Researcher: The target is a lysozyme from Hyphomicrobiales, possibly one domain of it: MRKCLAAPDAVPDKPYVAFLSLSYNIGTGAFCGSTVARRANAGDFRGACNAIPMWNRAGGQVVPGLINRRADEQRLCLEGTR

The starting antibody Fv is: VH: QVQLKQSDAELVKPGASVKISCKASGYDFVESRMHWVKQKPEQGLDWIGYIFPIEDLIKYNEKFKDKVTLTADKSSSTASMHLNSLTSEDSAVYFCKRTYDYDDYWGQGTTLTVSS VL: DILMTQSHKFMSTSVGDRVSITCKASQDVKNYLAWYQQKPGRSPKVLIYSGSNRYTGVPDRFTGSGSGTDFTLTISNVQSEDLTDYFCQQDLRAPQTFGVGTKLELK

Where do they meet?

Modeller: Every structure and binding outcome here is a computational prediction, not a measurement. Numbering is sequential along each chain; H: and L: mark the antibody's heavy and light chains, and target residues have no prefix.

The site centres on the stretch from P8 to L20. H:R33 forms a salt bridge with D13 and hydrogen bonds to the backbone of P8 and V11, while H:Y50 and H:K59 engage D9. H:F52, H:I54 and H:E55 cover a hydrophobic patch of Y16, V17 and L20. R2 and R82 also take part.

Researcher: Is the variant with H:L57T and L:Y49N a stronger binder?

Modeller: No, it is predicted to be weaker, so the start remains the incumbent, our best design so far. Threonine still rests against R2, but asparagine loses the tyrosine's contact with R82. Hydrogen bonds from H:T99 to D13 and H:D101 to R82 also go. A looser hold on those residues may be the cost, although H:Y102 now leans on R82.

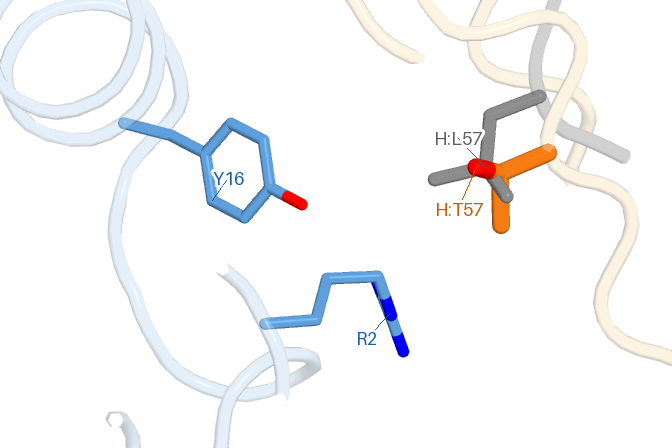
H:L57T beside R2 and Y16, with the old side chain gray, the new one orange and target residues blue. The close-ups each come from a single predicted structure, whose polar contacts are dashed; the text goes by what most predictions agree on, which may be fewer bonds.

Researcher: True or false: H:Y50N with L:A94V would boost affinity.

Modeller: False; predicted affinity goes down. H:Y50 hydrogen bonds to R2 and D9, and the shorter asparagine keeps no stable contact. Valine sits against D9 as alanine does, so the missing tyrosine is the likelier cause.

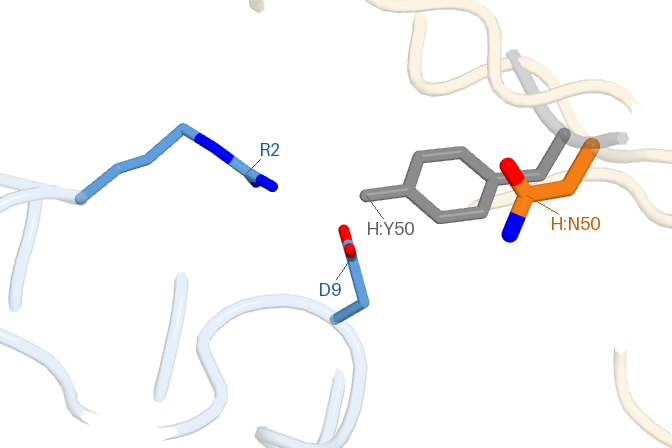
H:Y50N with R2 and D9.

Researcher: Where does H:E31K with H:T99V stand relative to the incumbent?

Modeller: About level in the predictions, so neither is kept. Lysine lies against V17 just as glutamate does. Valine lacks threonine's hydroxyl and gives up its hydrogen bond to D13. Elsewhere, H:Y100 gains contact with K14 and H:Y102 loses its backbone bond to R82, so gains and losses may cancel.

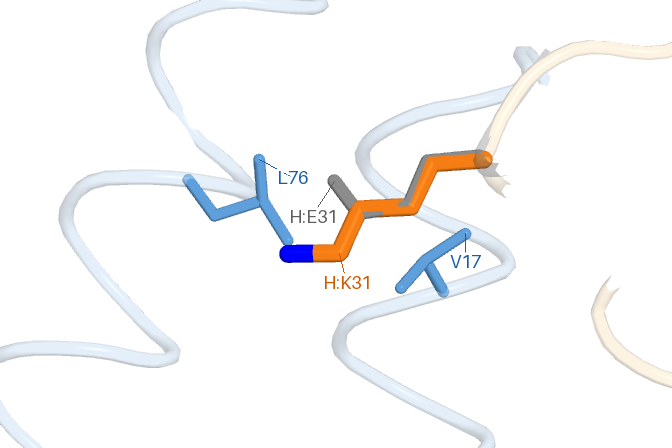
H:E31K with V17 and L76.

Researcher: Does binding survive H:D101V and L:L92M intact?

Modeller: No, modelled binding weakens. Valine removes a negative charge near D13, which might seem helpful, but the position also loses its backbone hydrogen bond to R82 and falls out of steady contact. Methionine, like leucine, only grazes A7 and A10. The lost bond may outweigh both the relieved repulsion and new contacts from H:Y102 to T81 and R82.

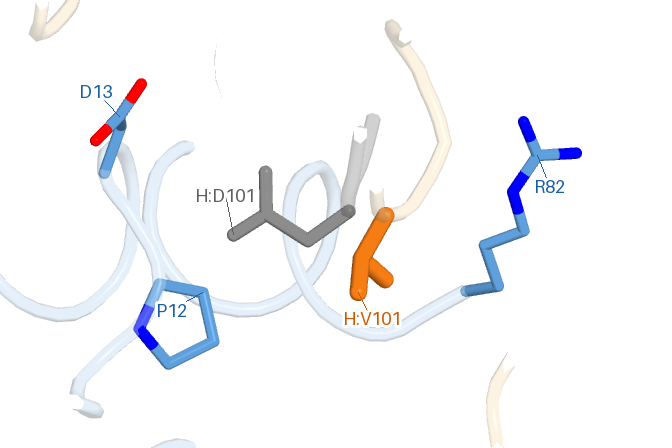
H:D101V with P12, D13 and R82.

Researcher: Do L:D91Y and L:A94L make a stronger binder?

Modeller: Yes, stronger by prediction, and this design becomes the incumbent. L:Y91 only brushes D9 and A10, as the aspartate does, and leucine keeps alanine's contact with D9. The changes lie elsewhere: L:Y32 reaches F45, and H:Y102 and L:Y49 gain interactions with R82, while the H:K59 salt bridge and the H:T99 and H:D101 hydrogen bonds disappear. Removing an acid near D9 or enlarging the side chain against it could help, but the contacts don't settle the cause.

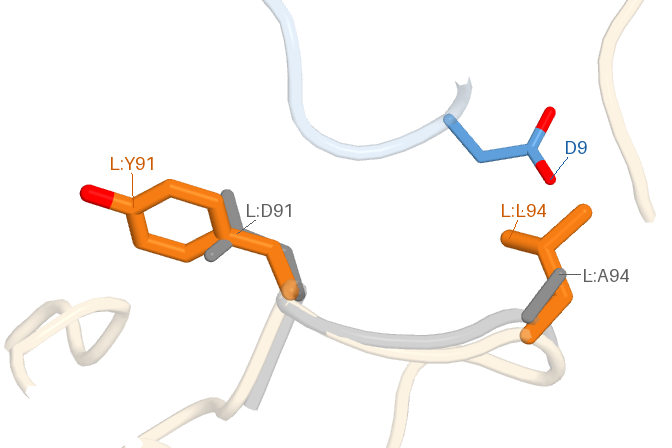
L:D91Y and L:A94L with D9.

Researcher: True or false: adding H:S32H and L:K30R would raise affinity.

Modeller: True, computed affinity goes up, and both are carried forward. Serine hardly reaches D13, whereas histidine hydrogen bonds to it and lies against D13 and K14. L:K30 has no lasting contact, but arginine bonds to the backbone of N41 and A42. H:E31 slips off V17. Both new side chains plausibly gain from reaching further with polar groups, so neither gets sole credit.

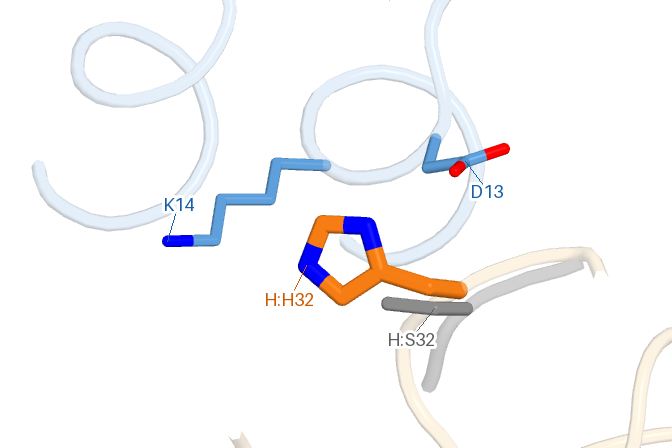
H:S32H with D13 and K14.

Researcher: How does H:E55I with L:Y91R compare with this incumbent?

Modeller: It is predicted to fall behind. Isoleucine preserves contact with Y16 and L20 but cannot make glutamate's hydrogen bond to Y16. Arginine stays as peripheral to D9 and A10 as the tyrosine. This suggests that even the hydrophobic patch benefits from a polar partner for Y16.

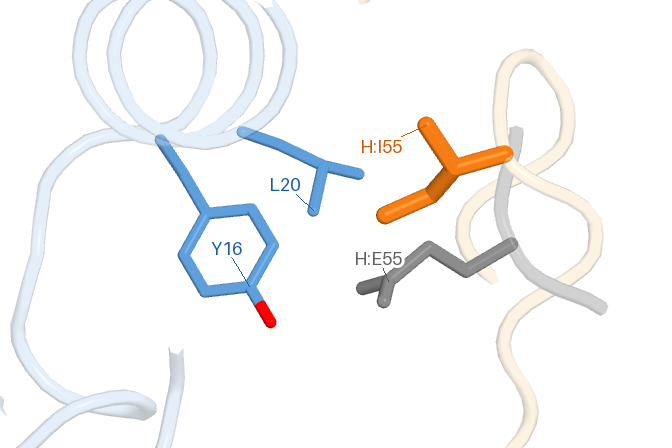
H:E55I with Y16 and L20.

Researcher: Does binding hold up under H:H32N and H:D101Y?

Modeller: No, it is expected to weaken. Asparagine loses histidine's hydrogen bond to D13 and its close fit against D13 and K14, and L:R93 loses a bond to the A6 backbone. Tyrosine settles on P12, which the aspartate only skims, and H:E31 regains V17, but these apparently don't compensate.

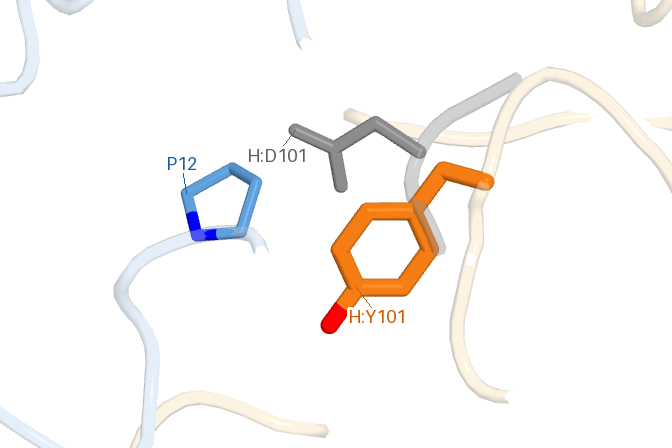
H:D101Y with P12.

Researcher: Is the design with H:R33M and L:R93Y a stronger binder?

Modeller: No, it is predicted to be far weaker. It cannot be placed reliably on the target, so its contacts are unknown. In the incumbent, H:R33 ties together D13 and the backbone of P8 and V11, while L:R93 bonds to the A6 backbone. Methionine has neither arginine's charge nor its side-chain hydrogen-bond donors, a likely explanation, though the light-chain mutation may contribute.

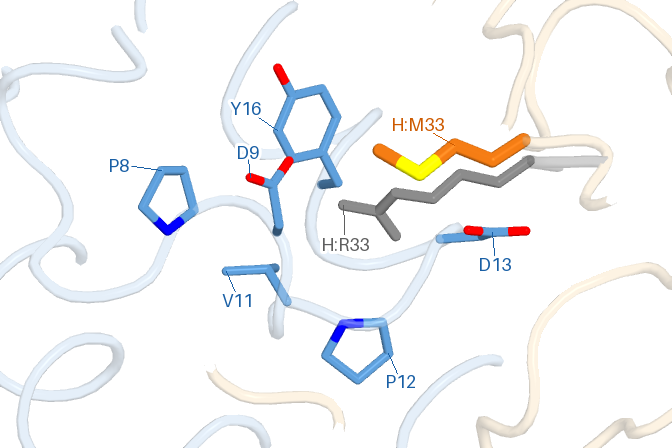
H:R33M with P8, D9, V11, P12, D13 and Y16.

Researcher: True or false: H:E31R with H:Y100V would boost affinity.

Modeller: True, predicted affinity rises, giving a new incumbent. Arginine rests on V17, where glutamate only skirts D13, K14, V17 and L76. Valine gives up tyrosine's faint contact with P12. Meanwhile H:T99 regains its bond to D13 and H:Y102 meets E79. Replacing an acid near D13 may help, but the earlier design containing H:E31K is only level, so charge alone is not a sufficient explanation.

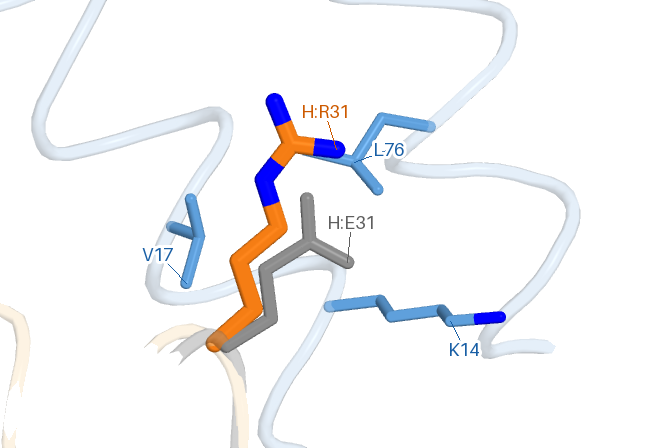
H:E31R with K14, V17 and L76.

Researcher: Where does H:Y50R with L:R30N stand?

Modeller: Behind the incumbent in modelled binding. Tyrosine's hydrogen bond and close contact with D9 give way to a salt bridge, but arginine also puts positive charge near R2. Asparagine loses the L:R30 bond to the A42 backbone. Repulsion, the lost bond or both could outweigh the new charge pair.

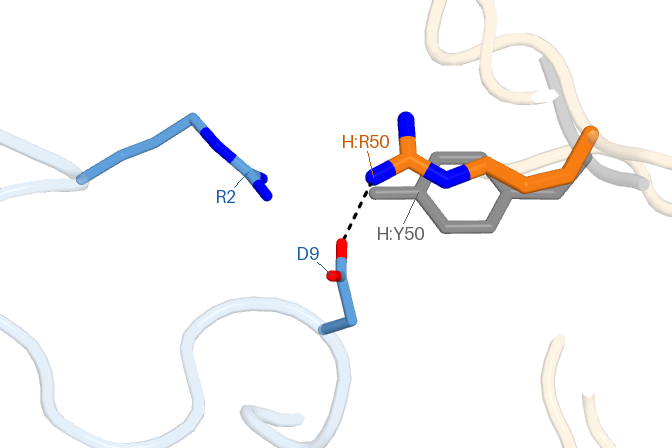
H:Y50R with R2 and D9.

Researcher: Does binding survive H:Y102N and L:L94H intact?

Modeller: No, it weakens in the prediction. H:Y102 spans E79, G80 and R82 and bonds to the E79 backbone; asparagine leaves them to hydrogen bond with D13. Histidine keeps leucine's contact with D9 and adds a hydrogen bond, while L:R93 lets go of A6. The new polar contacts seem a poor exchange for the ring's coverage of the target's C-terminal end.

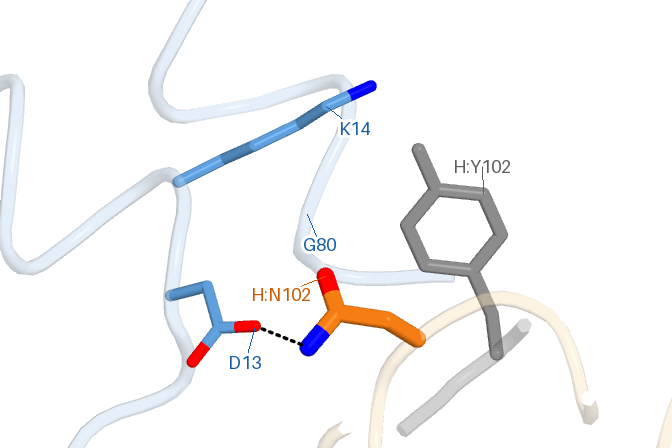
H:Y102N with D13, K14 and G80, the old binder laid onto the new pose.

Researcher: Do H:F52V and L:Y49F give a stronger binder?

Modeller: No, a far weaker one is predicted. Valine loses the H:F52 ring's contact with Y16 and V17, while L:Y49F loses only a glancing touch on R82. The D13 network also rearranges: H:H32 and the H:R33 backbone lose their bonds to it as H:R98 and H:D101 gain interactions. Uncovering the hydrophobic patch probably matters most.

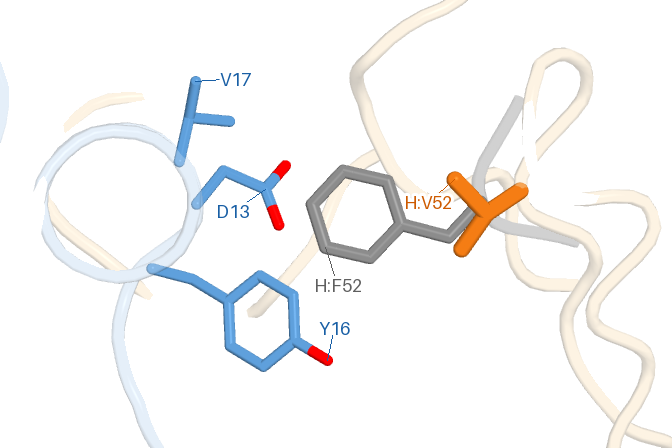
H:F52V with D13, Y16 and V17.

Researcher: True or false: H:R33F with H:L57W would improve affinity.

Modeller: False; computed affinity drops sharply, and no trustworthy bound arrangement emerges. Phenylalanine cannot reproduce arginine's side-chain bonds to D13, P8 and V11, and tryptophan might crowd the spot where leucine meets R2. Both designs replacing H:R33 lose a reliable pose, which points to it as an anchor, though neither isolates it.

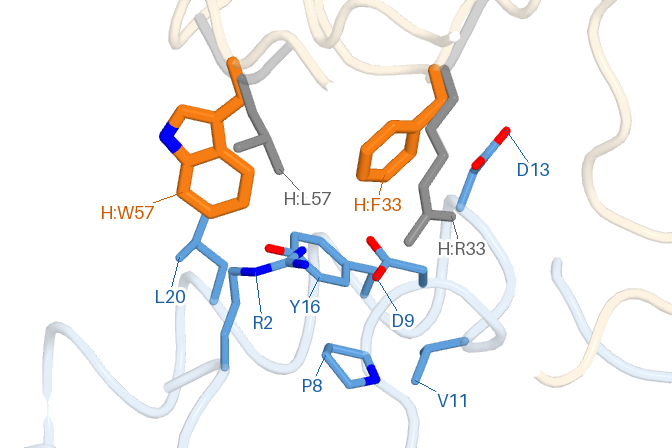
H:R33F and H:L57W with R2, P8, V11, D13 and nearby target residues, the variant laid onto the earlier design's pose.

Researcher: Where does H:H32N with L:Y91L stand against the incumbent?

Modeller: Far behind in predicted binding. Asparagine stays against D13 but lacks histidine's hydrogen bond and its contact with K14, and H:Y102 loses E79. Leucine, like tyrosine, merely brushes D9 and A10. H:H32N again accompanies a loss, but the contacts don't clearly explain why this one is so large.

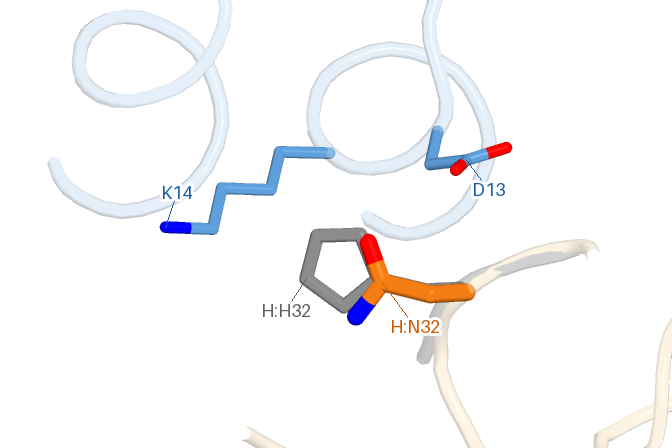
H:H32N with D13 and K14.

Researcher: Which design is best overall?

Modeller: The one carrying H:E31R, H:S32H, H:Y100V, L:K30R, L:D91Y and L:A94L. It is predicted to bind far better than the start, with a confidently modelled interface: VH: QVQLKQSDAELVKPGASVKISCKASGYDFVRHRMHWVKQKPEQGLDWIGYIFPIEDLIKYNEKFKDKVTLTADKSSSTASMHLNSLTSEDSAVYFCKRTVDYDDYWGQGTTLTVSS VL: DILMTQSHKFMSTSVGDRVSITCKASQDVRNYLAWYQQKPGRSPKVLIYSGSNRYTGVPDRFTGSGSGTDFTLTISNVQSEDLTDYFCQQYLRLPQTFGVGTKLELK

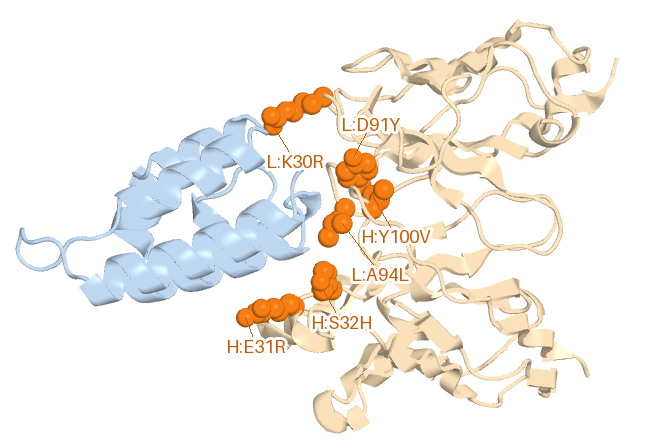
The whole final complex, with the target pale blue, the binder pale orange and side chains that differ from the start as orange spheres.

Researcher: So what does this target want from a binder?

Modeller: The mutations come in pairs, so individual roles are inferred. The predictions favor a positive charge and hydrogen-bond donors around D13, led by H:R33 and H:H32. They favor aromatic rings at H:F52 over Y16 and V17, at H:Y50 against D9, and at H:Y102 across E79, G80 and R82, with H:E55 as a polar partner for Y16. At the edges, they favor arginines that reach the target's backbone, L:R30 and L:R93. H:R31 on V17, L:L94 on D9, and the peripheral L:Y91 and H:V100 all arrive in improved designs.

They disfavor replacing H:R33 with a hydrophobic residue, swapping H:H32 for asparagine, shrinking those aromatic side chains, or pairing a charge with D9 where it also approaches R2.